The target is a dynein light chain from Magnoliopsida.

Target sequence: MEKQVIKYHSPPDHNSPPEHLKLAAIAVNLNIRLRSADMPFALQERALRLTRSFLDSSASRRPNLTLLARSIKKEFDRCYGLAWHCVAGKSFGSFVTHSPGGFVYFSVDSYSILLFKTEVQLISSDPLPACRR

Starting minibinder sequence: RTTVDIFFADPDDLSIDVDDDGDVTISDGDVTLVSDISTNPTFDLRLPDDQILRIRFRDGRVFVEPLTV

Backbone model:
Amino acid sequence: MEKQVIKYHSPPDHNSPPEHLKLAAIAVNLNIRLRSADMPFALQERALRLTRSFLDSSASRRPNLTLLARSIKKEFDRCYGLAWHCVAGKSFGSFVTHSPGGFVYFSVDSYSILLFKTEVQLISSDPLPACRR
Amino acid sequence: RTTVDIFFADPDDLSIDVDDDGDVTISDGDVTLVSDISTNPTFDLRLPDDQILRIRFRDGRVFVEPLTV
């Protein structure tokens, strides 16, 4: 097996770069502007990459923002638990109340994306849920 | 509680759709909000004439009320 040569001399072996710097580099590489966030960096990265991938797969036409927002919301529910909400559009005002660590707001191309989580609460009891499984 | 102040450009074309997964989509064609109806969310939507529509989702139903502000 051929040896690969690392091209830079960096002494960061005992400490990795701060995660906010890694995320900022990812955002620049994806051509995305992070506007505001209260979210673990891994989740922020996922949101940015998912959005970029969707927009890049939209061949030379106006992207379907409803499908984008739906894709992000469903992916985050599936991977990180209920309940996520996503807003996508060129221009919107926003003020949201969210679960701690569950908020990201970013711009890509001419669009803004807002993704946030709220706490799941049990729906009021319904006689039907008392049935056996 | 979810509170979102979203400015819709064309409130006469506002659409609300709920899919089989219980996800609700609210859109005017330019701005889209996708949410989870099972969390009983409440959204405050800002209209062009400075009116605010409160949209509440309870027990799989949608309730729309104007706010007097």

All structures and effects on binding were computed, and none was tested experimentally.

The first design carried D36S/T39A, and its predicted outcome was a gain of affinity. Binder Asp36 had formed a salt bridge with target Lys73 but sat close to the target's negatively charged Asp77. Serine reached Lys73 through a hydrogen bond, plausibly without that repulsion. In the following loop, alanine gave up most of threonine's packing against target Ala83. Both edits entered the baseline, the best design so far.

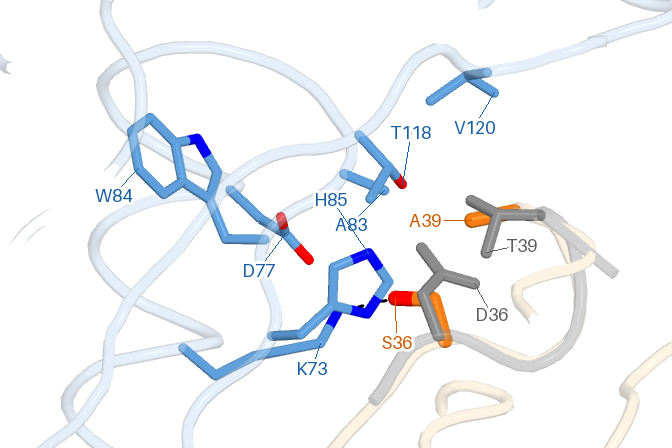
D36S/T39A near target Lys73, Asp77 and Ala83, with old side chains gray, new ones orange and target residues blue. Each close-up shows one of several predicted models, with close polar atoms joined by dashes; some don't hold up in repeat predictions, and the text doesn't count them.

For I6E/S36P, the computed binding verdict was strongly unfavorable. The binder could not be placed reliably, so its new contacts were unknown. Glutamate put a charge where isoleucine had rested on target Val87, while proline removed the hydroxyl that bonded to target Lys73 and may have distorted binder strand 4.

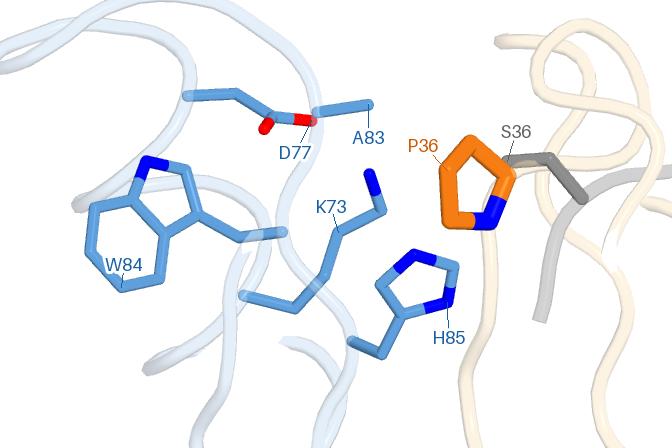
S36P near target Lys73, Asp77 and His85.

When T25G/L33F was introduced into the baseline, predicted binding declined. On strand 4, phenylalanine kept leucine's contact with target Val87 and also reached His85 and Phe116, while glycine only grazed target Arg70. The extra packing did not explain the loss, though flexible glycine may have weakened binder strand 3.

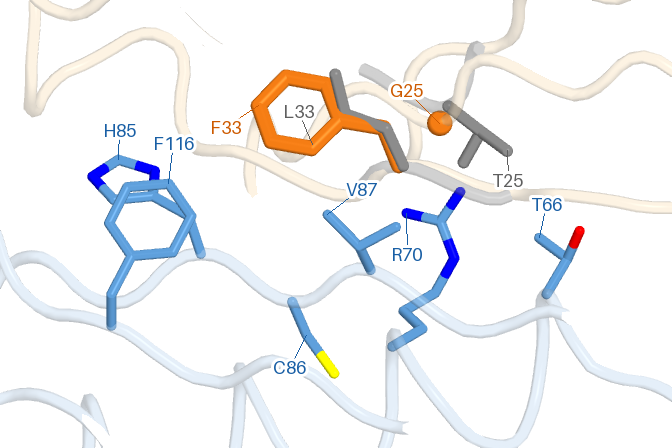
T25G/L33F with target Arg70, His85, Val87 and Phe116.

With V4L/L33Y, the modeled affinity fell. Binder Leu4 added target Val96 to valine's contact with Phe116, and binder Tyr33 hydrogen-bonded to target His85 while staying against Val87. Contacts alone gave no reason for the decline, but the larger side chains may have fitted less comfortably.

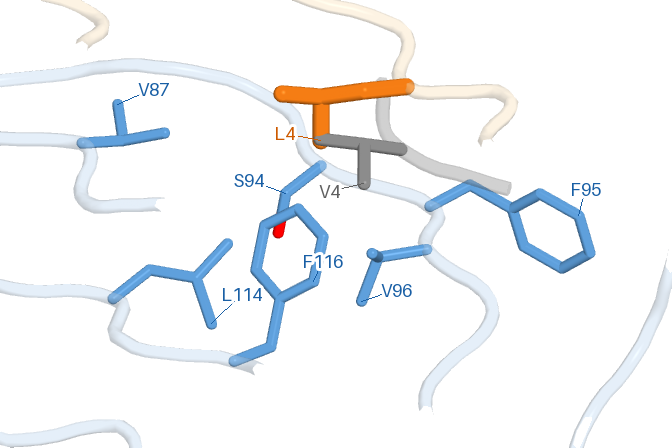
V4L beside target Val96 and Phe116.

Predicted affinity after T3H/P41A was greatly improved. Binder Thr3 had only brushed target Thr97, whereas histidine paired with it backbone to backbone. On strand 5, proline had lain against target His85, and alanine met Thr118 instead. The preceding binder loop gained backbone hydrogen bonds, from Ser38 and Ala39 to target Gln121 and from Asn40 to target Glu119. Removing the rigid proline may have let this loop settle, although neither edit was tested alone. Both were carried into the new baseline.

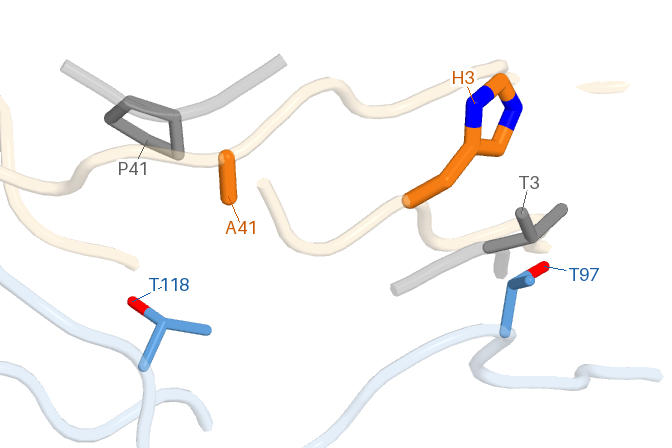
T3H/P41A by target Thr97 and Thr118, with the old binder overlaid on the new pose.

The next design, R1P/N40G, gave a large predicted loss of affinity. Binder Arg1 had only a marginal contact with target His98 to lose. Binder Asn40, however, had nestled against target Glu119, Val120 and Gln121. Glycine kept almost none of this, and the loop's backbone bonds disappeared, suggesting that it had become too flexible.

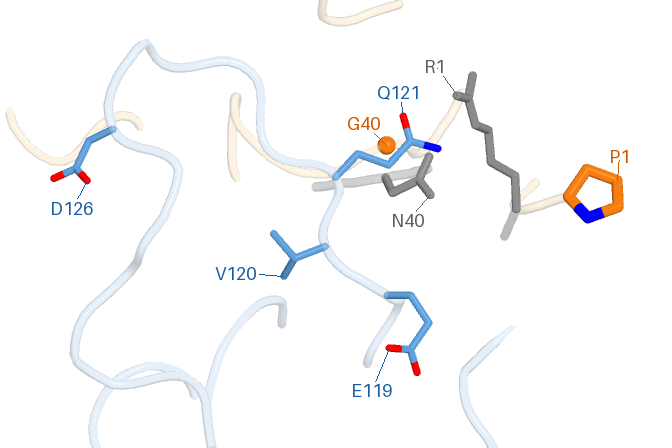
R1P/N40G with target Glu119, Val120 and Gln121.

For P11G/F43I, the predicted binding verdict was neutral. Binder position 11 had no stable target contact either way. Isoleucine kept phenylalanine's contacts with target His85 and Phe116 and added Val96, but the pose shifted. Binder Asp44 and Arg46 gained backbone bonds to target Phe95 and Gly93, while strand 1 lost contacts with target Thr97, Phe116 and Thr118. The changes seemed to cancel, and the baseline was kept.

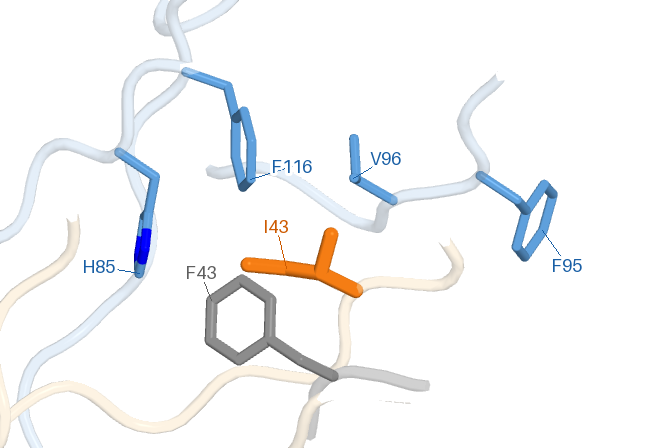
F43I among target His85, Val96 and Phe116.

When T32V/N40I was introduced, modeled binding declined. On strand 4, valine preserved the backbone pairing with target Ala88 and touched Leu65 and Thr66, but lacked the hydroxyl that had bonded to Thr66. Isoleucine retained asparagine's loop contacts and added a backbone bond to target Thr118, while binder Phe57 lost its bond to target Gln121. Either edit could have been responsible.

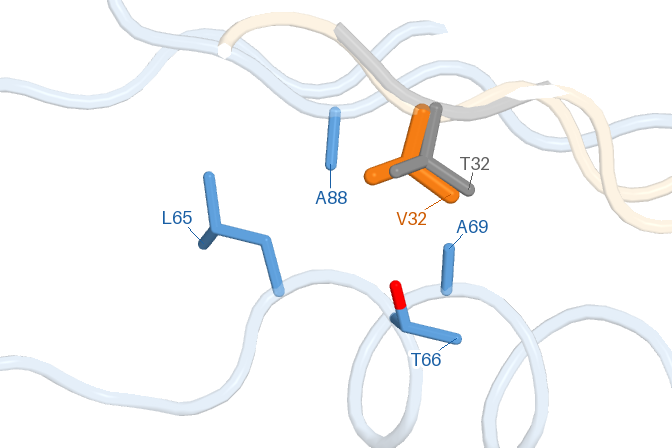
T32V beside target Leu65, Thr66 and Ala88.

With N40I/F43I, the expected affinity fell sharply. Binder Ile40 left the target's Glu119 to Gln121 stretch for His85, the loop's backbone bonds were lost, and binder Ile43 made no lasting target contact. Since F43I had been tolerated alongside P11G, changing both the loop and the nearby aromatic residue may have removed too much support.

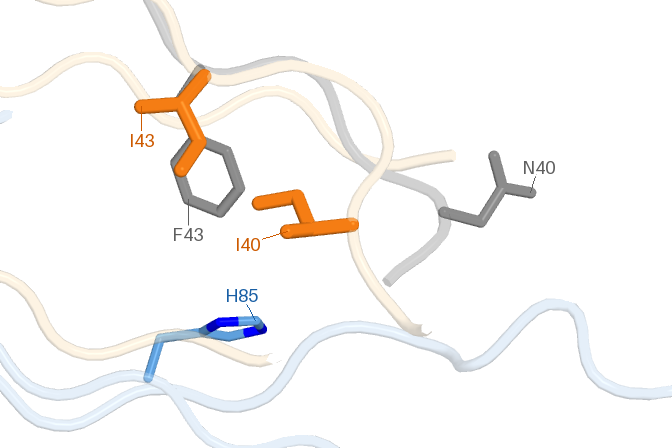
N40I/F43I near target His85, with the old binder overlaid on the new pose.

Computed affinity after D23I/F43I was reduced. On strand 3, binder Asp23 had formed salt bridges with target Lys73 and Lys74. Isoleucine lay against these lysines and Arg70 but could not pair with their charges, and binder Asp19 and Asp21 also lost their bridges to target Lys74. Binder Ile43 again lacked a stable contact, so both lost charge pairing and lost packing may have mattered.

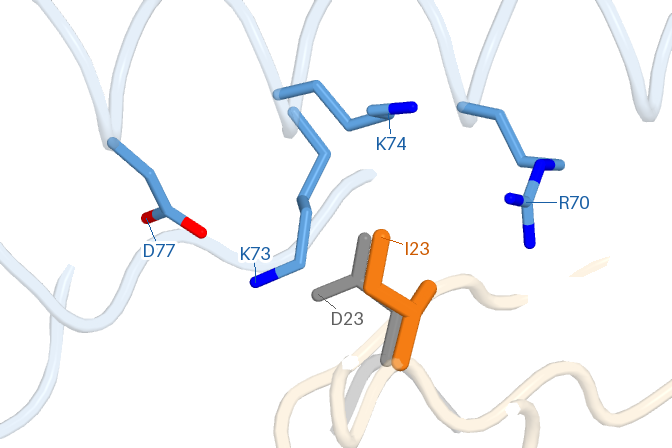
D23I facing target Arg70, Lys73 and Lys74.

For design D12T/N40I, the predicted outcome was a loss of affinity. Binder loop position 12 engaged the target neither before nor after, and binder Ile40 kept asparagine's contacts while adding a backbone bond to target Thr118. The contacts did not account for this result.

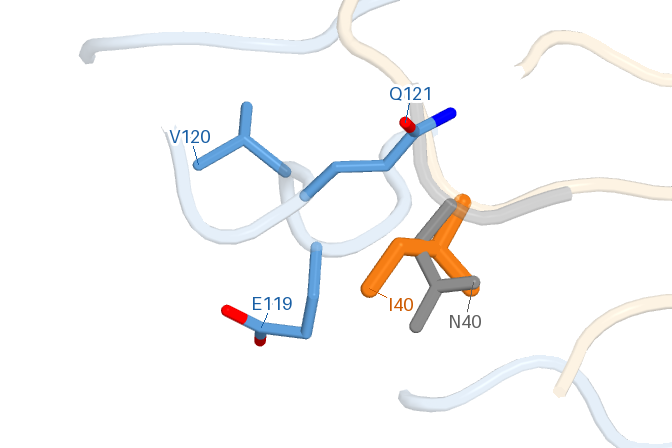
N40I alongside target Glu119, Val120 and Gln121.

The modeled binding verdict on D23E/S36D was unfavorable. Glutamate kept the charge but paired with target Arg70 instead of Lys73 and Lys74, and binder Asp19 and Asp21 lost their bridges too. Restoring binder Asp36 brought back both the salt bridge to target Lys73 and the like charge near Asp77. The placement of acidic groups appeared to matter along this target helix.

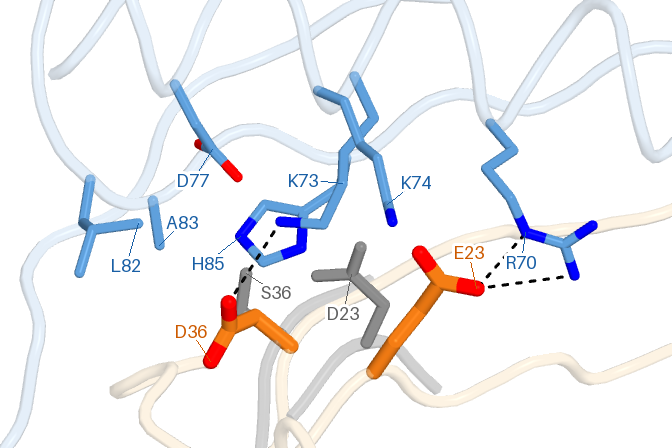
D23E/S36D with target Arg70, Lys73, Lys74 and Asp77.

When D23E/S27R was introduced, predicted binding declined steeply. Binder Glu23 again turned to target Arg70, and the bridges to target Lys74 vanished. Binder position 27 only skimmed target Thr66 as either residue, leaving the greater loss unexplained by contacts. An added positive charge may have been unwelcome near the basic helix.

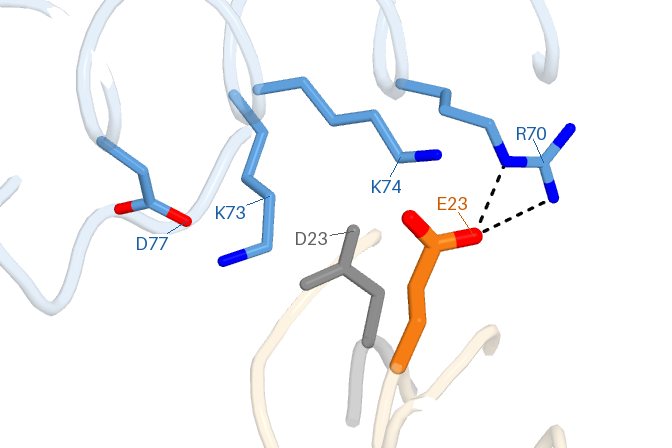
D23E near target Arg70, Lys73 and Lys74.

With V4L/S35Y, the computed affinity fell sharply. Leucine touched target Val96 and Phe116 just as valine had. On strand 4, tyrosine lay against target His85 and Phe116 but lost serine's hydrogen bond to His85. Backbone bonds from binder His3, Ser38 and Ala39 also disappeared, suggesting that the added bulk displaced neighboring segments.

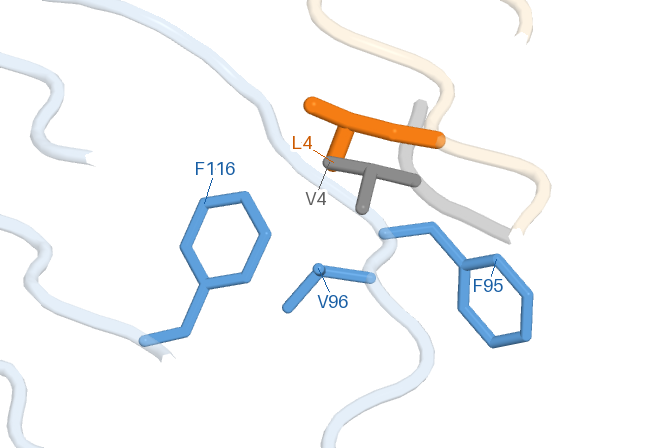
V4L with target Phe95, Val96 and Phe116.

Expected affinity after T2N/L33I was reduced. Asparagine stayed against target Thr118 but lacked threonine's hydrogen bond to the backbone of target His98. Isoleucine still met target Val87, yet binder Ile6 no longer did, and binder Asn40 lost its packing with target Glu119. Even these modest changes of shape apparently disturbed the fit.

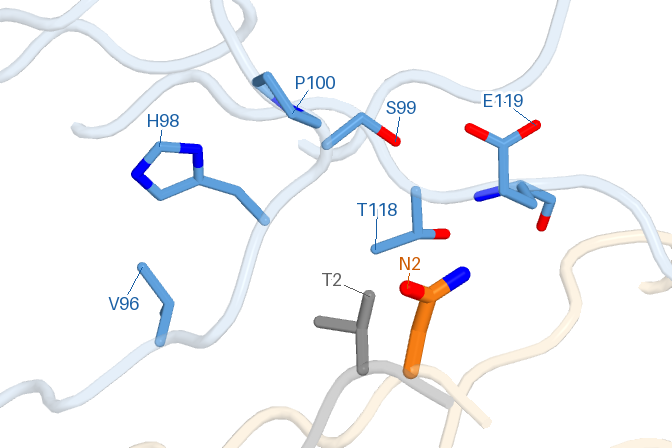
T2N near target His98 and Thr118.

Design T25E/F43S gave a large predicted loss of affinity. Glutamate turned threonine's hydrogen bond with target Arg70 into a salt bridge. Serine lost the phenyl ring's packing against target His85 and Phe116, and the binder loop lost its backbone bonds to target Glu119 and Gln121. These losses probably outweighed any benefit from the new charge pair.

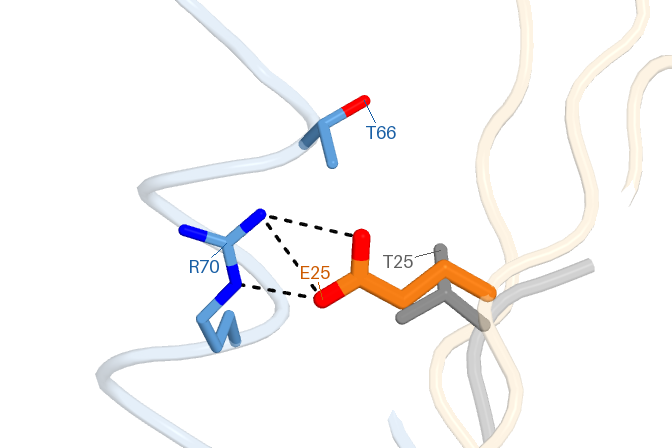
T25E beside target Thr66 and Arg70.

For R1S/V31F, the predicted binding verdict was unfavorable. Binder Val31, in a loop, had rested on target Phe92, whereas phenylalanine met Val87 instead. Serine lost arginine's faint contact with target His98, and strand 1 lost its bond to target Thr97 and its packing against Phe95. The ring may have nudged that strand aside.

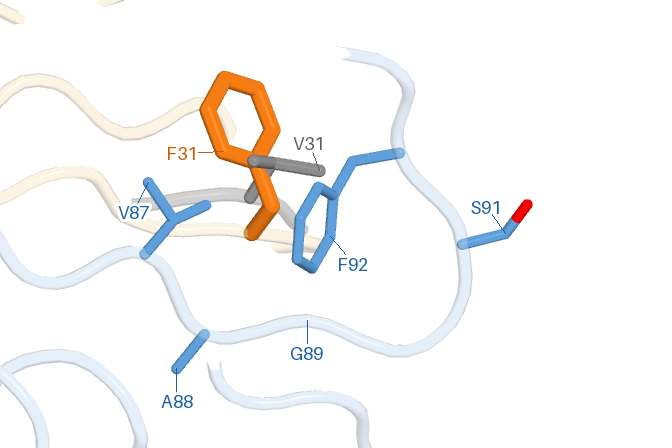
V31F near target Val87 and Phe92.

When D23Y/R58Y was introduced, modeled binding declined. Binder Tyr23 lay along target Arg70, Lys73 and Lys74 without aspartate's salt bridges, and binder Asp19 and Asp21 again lost theirs. On strand 6, binder Arg58 had only grazed target Gln121 and its replacement made no stable contact, so the disrupted acidic cluster seemed the likelier cause.

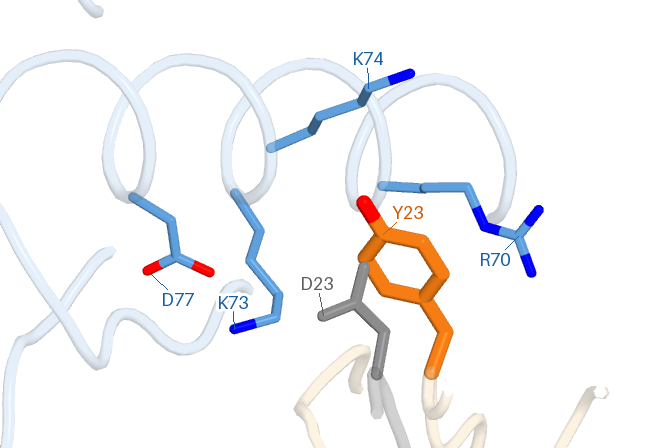
D23Y facing target Arg70, Lys73 and Lys74.

The best design overall carried T3H/D36S/T39A/P41A and was predicted to bind far better than the start, with a confidently modeled interface.

Final sequence: RTHVDIFFADPDDLSIDVDDDGDVTISDGDVTLVSSISANATFDLRLPDDQILRIRFRDGRVFVEPLTV

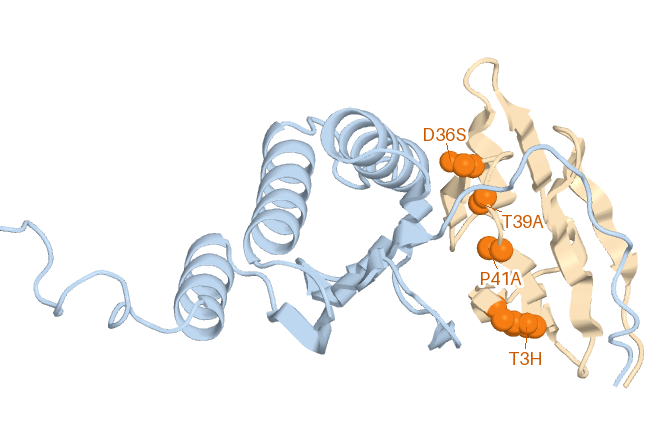
The final complex, with the target pale blue, the binder pale orange and side chains that differ from the start as orange spheres.

The predictions favored a binder that paired its backbone with the target's: strand 1 with target Gly93, Phe95 and Thr97, strand 4 with Cys86 and Ala88, and the loop at binder positions 38 to 40 with target Glu119 and Gln121. That arrangement was best served by binder His3 and Ala41 together, with Asn40 retained. For packing, they favored aliphatic binder residues at Val4, Ile6, Val31, Leu33 and Val34, plus aromatic Phe43 against target His85 and Phe116. Small hydroxyl side chains suited binder positions 2, 25, 32, 35 and 36, and aspartates at 19, 21 and 23 matched the lysines of the target helix.

Since edits came in pairs, individual blame remained uncertain. The predictions nonetheless favored avoiding any of the tested replacements for binder Asp23, even glutamate, along with extra bulk at positions 4, 31, 33 and 35, glycine or isoleucine at 40, serine at 43, and glycine or proline within strands 3 and 4.